Mutational analysis of a minibinder against an asparagus pentacotripeptide-repeat protein

The target was the pentacotripeptide-repeat region of a PRORP domain-containing protein from Asparagus officinalis. The site lay near the C-terminal end of the sequence studied, on a largely helical surface mixing hydrophobic and charged side chains.

Target sequence: MAELSRDLDELNLKPDACTYNILIRSAKSIDCALNLFDEMLERGIEPSIVTFGTLISALCNNSKLDEAFKLKEEMPRLYNIEPNAFVYAALIKALCKSGKLEEALSLRREISGLDSAVYSTLIRALFTDERV

Starting sequence of the 92-residue minibinder: SRLYRTLRQIAEELIEPLDNGDINLGIAIRFMNQLIRLARRTGVLSSREIDRIERRFERIASSDMSEAQKIAQIIMLLIAFLEELLRSIRAR

Co-folded model of the target and the binder:
């Protein structure tokens, strides 16, 4: 007995990484975004740098810095994806916004060489709370 | 605050060469000296704190580090200095 819903699933309605990245970005809550990430992994769909950038930014915006750092540490070890300047900028901005400037400065020591985007993001963050 | 607007302007001028990849040791030293002069002129930080920052700057500049390492360390010191200046302004 062929089921119509199963047939629709087989007609290239299967989500890919891009689909999940859009869903995660559009999620109404951080819990929804994390559930979508878990679903992505359960379906065997490989996360991308965009996936992690979106999740880490969302975690930072929801004051879940410990979880954001855990995910950043997992990127190279579990997924062979190196954090990029966007990921570090999000973490540094969130640390600065939380009054944790010394931790933000310590995080920059993990970045080898001169990464201009990280420094400019940190400088901008110092002035964000002085909205004029 | 006039000092706050001056610090914001200095910060924006520093951001440009960082974003463009044009930052070099001379530019980093220029900005550091600019902030030291500003901090001494305004008195927002104590002379002892400014002296400590200046000594750290001088150690970095005179070190055996590569030019790239010096630039990174001076930018890190600049950011810490900006934060301290801003914190002092906000506390007033």
């Amino acid at each position: 007995m062929a089921e119509l819903s199963r047939d629709l699933d087989e007609l290239n309605l299967k989500p890919d990484a891009c689909t999940y990245n859009i869903l995660i970005r559009s999620a109404k809550s951080i819990d929804c975004a994390l559930n979508l990430f878990d679903e992505m992994l359960e379906r065997g769909i490989e996360p991308s740098i965009v996936t992690f950038g979106t999740l880490i930014s969302a975690l930072c915006n929801n004051s879940k810095l410990d979880e954001a750092f855990k995910l950043k540490e997992e990127m190279p070890r579990l997924y062979n994806i190196e954090p990029n300047a966007f990921v570090y900028a999000a973490l540094i901005k969130a640390l600065c916004k939380s009054g944790k400037l010394e931790e933000a400065l310590s995080l920059r020591r993990e970045i080898s060489g001169l990464d201009s985007a990280v420094y400019s993001t940190l400088i901008r963050a110092l002035f964000t709370d002085e909205r004029v | 605050s006039r000092l706050y607007r001056t610090l914001r302007q200095i910060a924006e001028e520093l951001i440009e060469p960082l974003d463009n990849g044009d930052i070099n040791l001379g530019i980093a030293i220029r900005f550091m000296n600019q902030l030291i002069r500003l901090a001494r002129r305004t008195g927002v930080l104590s002379s002892r704190e400014i002296d400590r920052i200046e000594r750290r700057f001088e150690r970095i500049a005179s070190s055996d580090m590569s030019e790239a390492q010096k630039i990174a360390q001076i930018i890190m010191l600049l950011i810490a200095f900006l934060e301290e200046l801003l914190r002092s302004i906000r506390a007033r």

All structures were predicted, and every statement about binding derives from computed assessments of their interfaces rather than from measurement. Initially, binder helix 1 lay against target F127, I123 and S120, with its D19 forming a salt bridge to target R124, while helix 4 covered target Y119, L122 and L126. Each variant was compared with the parent sequence, meaning the best design up to that point.

(1) Mutation of Y to R at position 4, L to H at position 7, I to M at position 15 and L to I at position 82 was predicted to weaken binding greatly. In the parent sequence, binder Y4 and L7 had packed on target F127, I15 on S120, I123 and R124, and L82 on L126. The variant could not be placed reliably. Polar replacements may have suited this hydrophobic patch poorly, although no single mutation could be blamed.

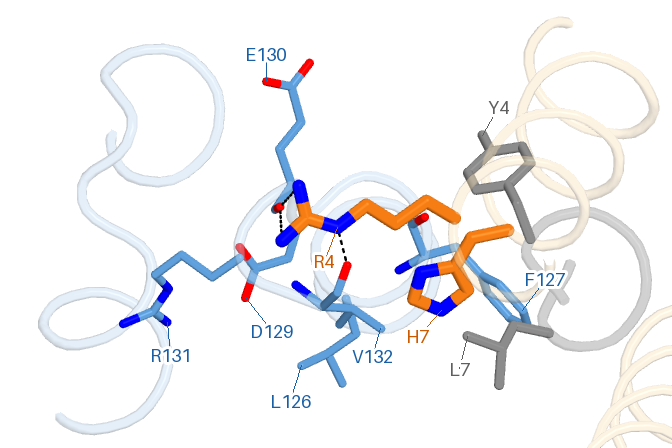
Binder mutations Y4R and L7H near target L126, F127 and E130, with old side chains in gray, new ones in orange and target residues in blue. Dashes in these pictures mark polar contacts in a single prediction; the discussion ignores those that don't recur across predictions.

(2) Changing L to P at position 82 was disfavored by the calculation. The leucine had rested on target L126, and no dependable binding mode emerged without it. Proline lacks a backbone amide hydrogen, so it probably distorted helix 4 as well as removing a hydrophobic contact.

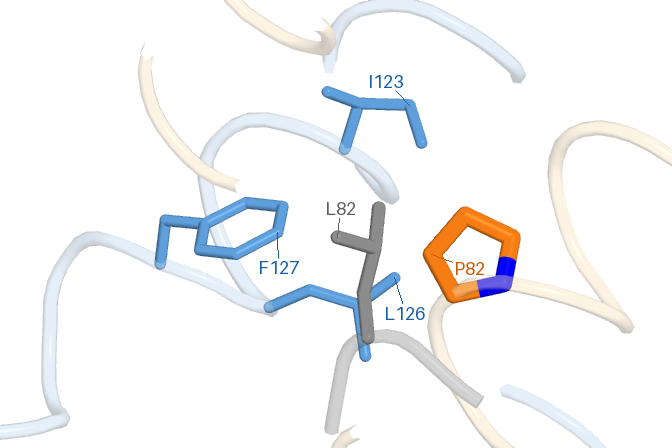
Binder mutation L82P with target I123, L126 and F127.

(3) For I to F at position 79 with L to R at position 82, the predicted effect was negative. Binder I79 had fitted against target Y119, L122 and I123, with L82 nearby on L126. The variant's position on the target was uncertain, perhaps because a bulky ring, a charge or both were poorly accommodated on this nonpolar surface.

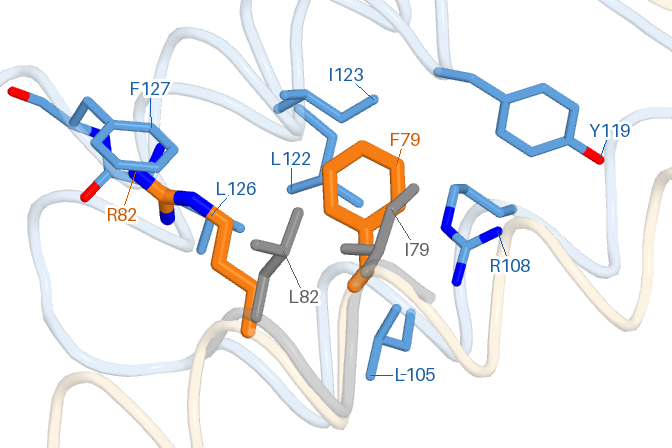
Binder mutations I79F and L82R, overlaid on the parent's pose, with target Y119, L122, I123 and L126.

(4) Mutation of Y to F at position 4 and R to P at position 90 was predicted to be harmless. Binder F4 still packed on target F127, whereas P90 lost the arginine's hydrogen bond to the L126 backbone. The hydrogen bond from binder R8 to the F127 backbone and contacts with target L114 and L101 also disappeared, suggesting that these interactions were dispensable. The parent sequence was retained.

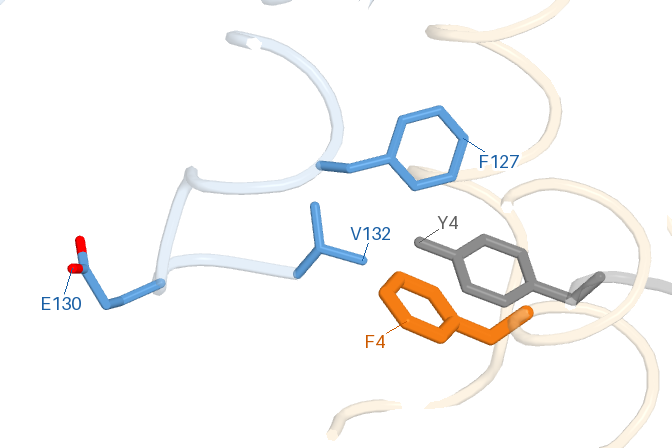
Binder mutation Y4F with target F127, E130 and V132.

(5) The combination of Y to W at position 4 and R to D at position 8 had a neutral predicted effect and was not adopted. The larger ring kept its contact with target F127 and reached E130. Binder D8 still touched F127 but no longer hydrogen-bonded to its backbone, and binder E83 lost contact with target L101. This end of helix 1 appeared to tolerate even a charge reversal.

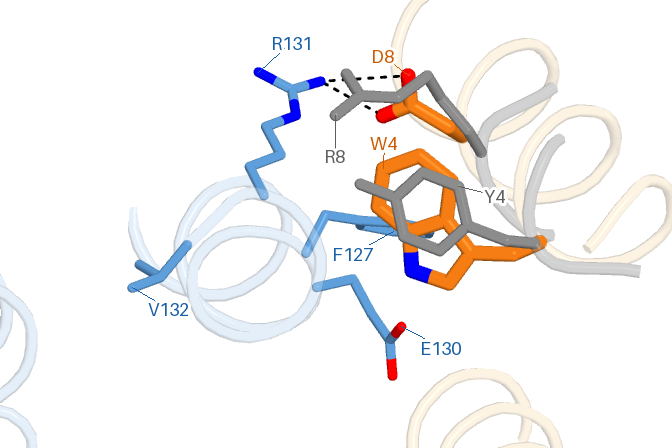
Binder mutations Y4W and R8D with target F127, E130 and R131.

(6) Changing R to K at position 8 left predicted binding much as it was, so the parent sequence stood. Lysine preserved the packing on target F127 but not the backbone hydrogen bond. Elsewhere, binder E83 gained a salt bridge to target R108 while contacts with L114 and L101 lapsed, with no evident net benefit.

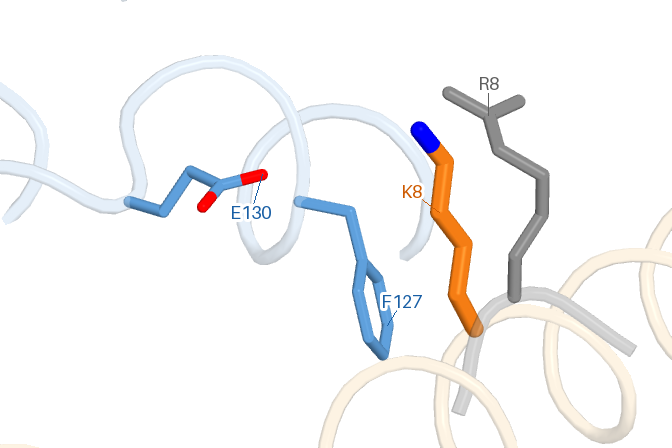
Binder mutation R8K with target F127 and E130.

(7) Together, L to Y at position 7 and A to R at position 80 were predicted to be harmless, and neither was kept. Binder Y7 only grazed target F127, on which the leucine had packed, while R80 reached target L105, which the alanine had not steadily contacted. Binder R8 lost its hydrogen bond to F127, and I15 its contact with S120. The gain and losses may have canceled.

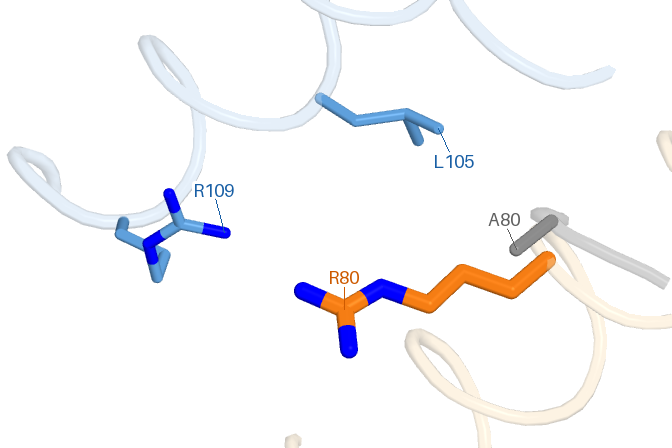
Binder mutation A80R with target L105 and R109.

(8) Mutation of A to Q at position 72 and M to N at position 76 was predicted to strengthen binding. Binder A72 had scarcely reached target L114 and Y119, whereas Q72 packed against G113 in a target loop. M76 had packed on target R108 and Y119, and N76 kept the Y119 contact while hydrogen-bonding to R108. Binder E83 lost its contact with target L101. Amides plausibly suited this more polar edge of the site, though their contributions were not separated. The variant became the parent sequence.

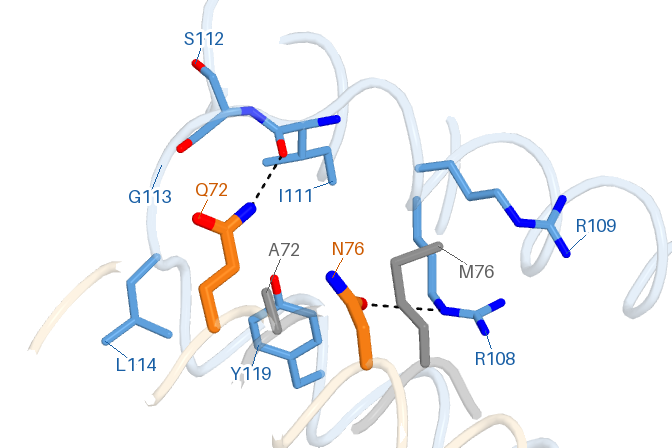
Binder mutations A72Q and M76N with target R108, S112, G113, L114 and Y119.

(9) The calculation strongly disfavored A to Y at position 11 combined with I to W at position 79. Binder A11 had lain against target F127, and I79 against Y119, L122 and I123. No trustworthy complex was obtained. Both mutations added considerable bulk at the center of the interface, and either might have held the surfaces apart.

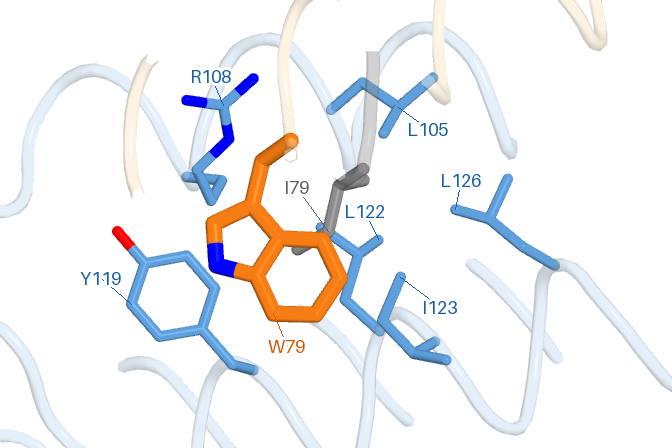
Binder mutation I79W with target Y119, L122, I123 and L126.

(10) For L to I at position 14, the predicted effect was negligible, and the parent sequence was unchanged. Leucine had packed on target I123, which isoleucine only brushed. Close contact from this position therefore seemed unnecessary, possibly because binder I15 and I79 also covered I123.

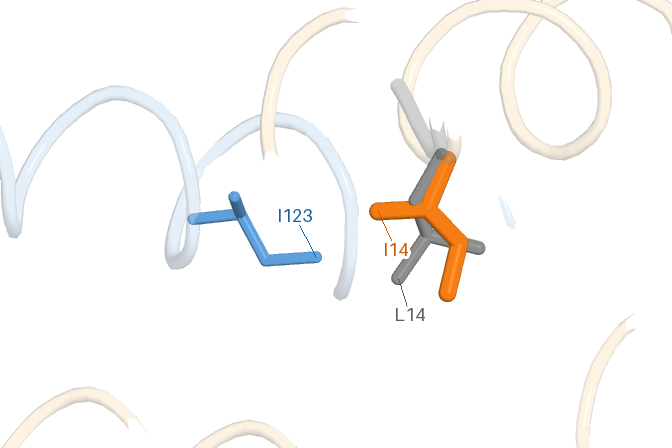
Binder mutation L14I with target I123.

(11) Mutation of A to P at position 11 and L to F at position 14 was predicted to diminish binding. The original residues had contacted target F127 and I123, respectively, but the variant had no well-defined placement. Proline may have disrupted helix 1, or phenylalanine may have crowded I123.

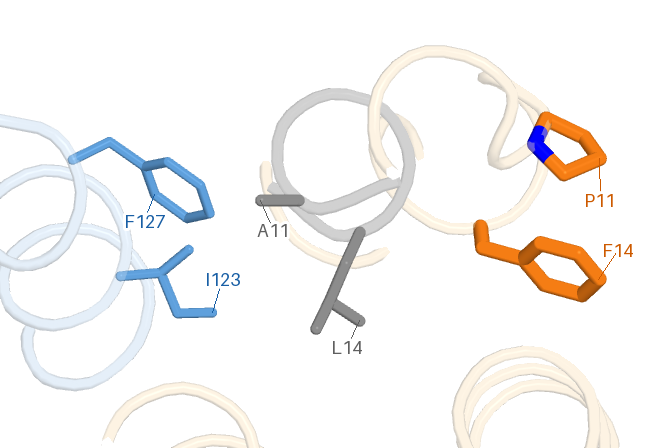
Binder mutations A11P and L14F, overlaid on the parent's pose, with target I123 and F127.

(12) Changing E to H at position 83 was predicted to boost binding. Binder E83 had packed on target L105 and L126, but its negative charge lay close to that of target E102. Histidine retained the packing and hydrogen-bonded to E102, which also gained a salt bridge from binder R87. Replacing a repulsion with an attraction was the likely explanation. This mutation entered the parent sequence.

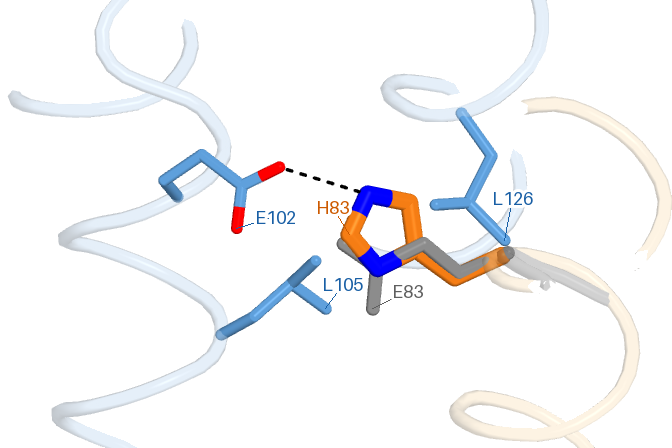
Binder mutation E83H with target E102, L105 and L126.

(13) Mutation of L to I at position 14, V to I at position 44, I to V at position 75 and L to H at position 78 was favored by the calculation. I14 again only brushed target I123, and V75 packed on target Y119 as isoleucine had. Positions 44 and 78 made no persistent target contact before or after. However, binder L18 gained a backbone-to-backbone hydrogen bond with target A117 and L82 reached I123, while I15 left S120. A subtle reseating of the helices may have been responsible, but it could not be assigned to one mutation. All four were carried forward.

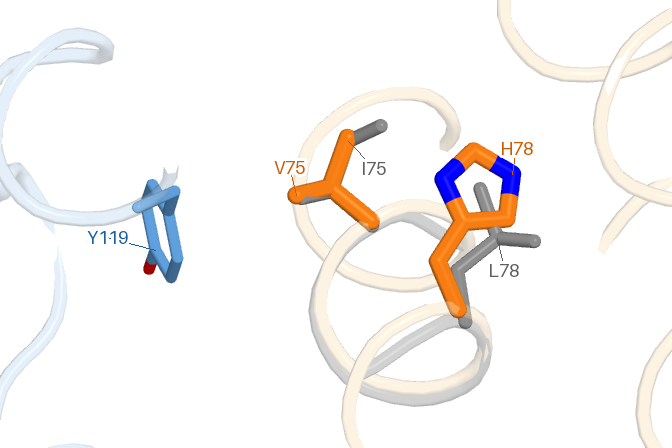
Binder mutations I75V and L78H with target Y119.

(14) Combining R to K at position 8, D to E at position 19, L to M at position 82 and R to K at position 87 was predicted to be very harmful. Binder K8 stayed on target F127, and E19 kept the hydrogen bond to S120 and salt bridge to R124 while also packing on S120. K87 paired with target E102, which R87 had ceased to contact steadily. M82 retained L126 and F127 but lost I123. Binder L18 gave up its hydrogen bonds to target S116 and A117 and its packing on S116, contacting L114 instead, and Q72 engaged G113. The longer glutamate may have displaced the end of helix 1, although this mutation was not tested alone.

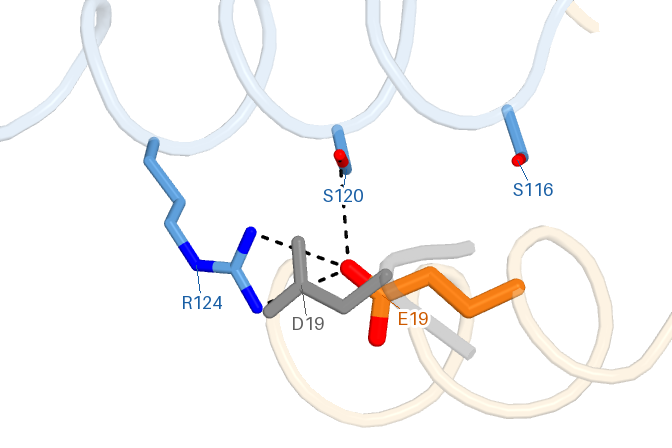
Binder mutation D19E with target S116, S120 and R124.

(15) Mutation of I to T at position 27 was neither favored nor disfavored by the calculation, and was not retained. Neither side chain, on helix 2, made lasting contact with the target. Binder R8 regained its hydrogen bond to the target F127 backbone and Q72 packed on Y119, without an apparent advantage.

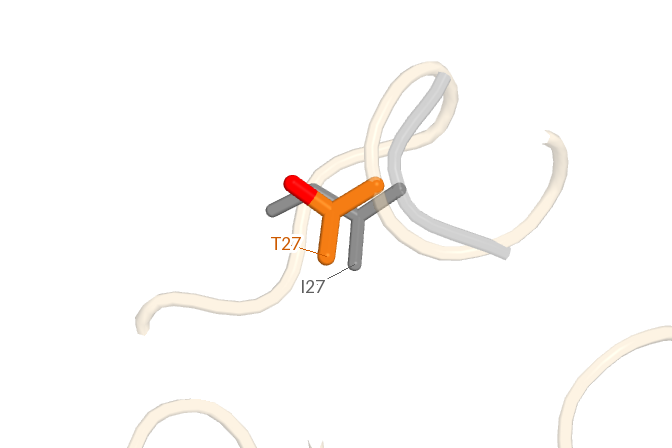
Binder mutation I27T, with no target residue near enough to be shown.

(16) Changing I to M at position 23 was predicted to weaken binding substantially. This binder loop residue had only grazed target S116, and methionine made no stable contact, which hardly accounted for so large an effect. Elsewhere, binder I15 regained target S120, but the L18 hydrogen bond to A117 and the L82 contact with I123 were lost, as in variant 14. I23 may thus have helped to position the neighboring end of helix 1.

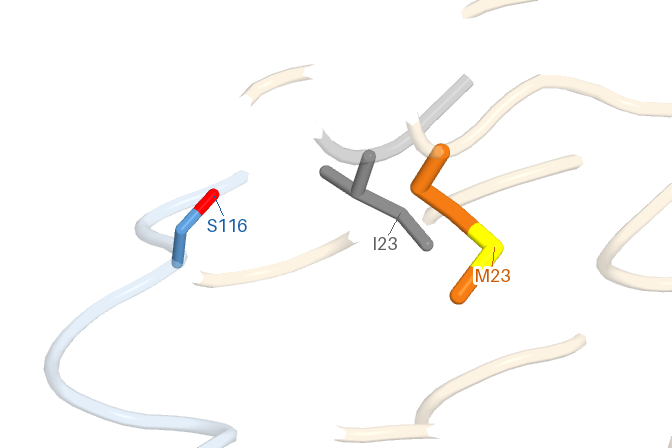
Binder mutation I23M with target S116.

(17) On its own, Y to F at position 4 was predicted to be harmless, and the parent sequence was kept. Binder Y4 had both packed on target F127 and hydrogen-bonded to its backbone, whereas F4 only packed. In agreement with variants 4 and 5, the ring appeared sufficient without the hydroxyl.

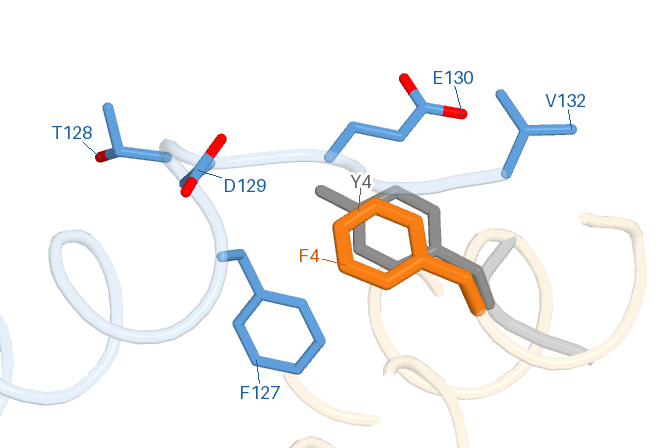
Binder mutation Y4F with target F127, T128 and E130.

The best design overall was variant 13, which also carried the mutations of variants 8 and 12. Its interface was modeled with confidence, and it was predicted to bind far more strongly than the starting design.

Final sequence: SRLYRTLRQIAEEIIEPLDNGDINLGIAIRFMNQLIRLARRTGILSSREIDRIERRFERIASSDMSEAQKIQQIVNLHIAFLHELLRSIRAR

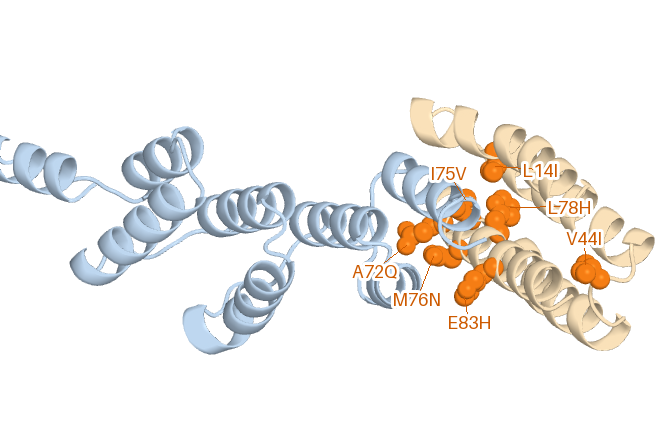
The final complex, with the target in pale blue, the binder in pale orange and side chains that differ from the start as orange spheres.

Overall, the predictions favored a closely fitted hydrophobic center over target Y119, L122, I123, L126 and F127. This was supplied by a small residue at binder position 11 and aliphatic residues at positions 15, 18, 75, 79, 82 and 86, with an aromatic residue at position 4 beside F127. At the margins, they favored polar partners: histidine at position 83 for target E102, and the pair of amides at positions 72 and 76 for the surface from R108 to G113. The best design also retained D19 opposite target S120 and R124, and I23 near the backbone hydrogen bonds between binder L18 and target S116 and A117. Position 8 tolerated either charge. The calculations argued against proline at position 82, an acid facing E102 and methionine at position 23. Less certainly, because these were tested only in combination, they disfavored large aromatic rings at positions 11 and 79, proline at position 11, a charge at position 82 and a longer acid at position 19.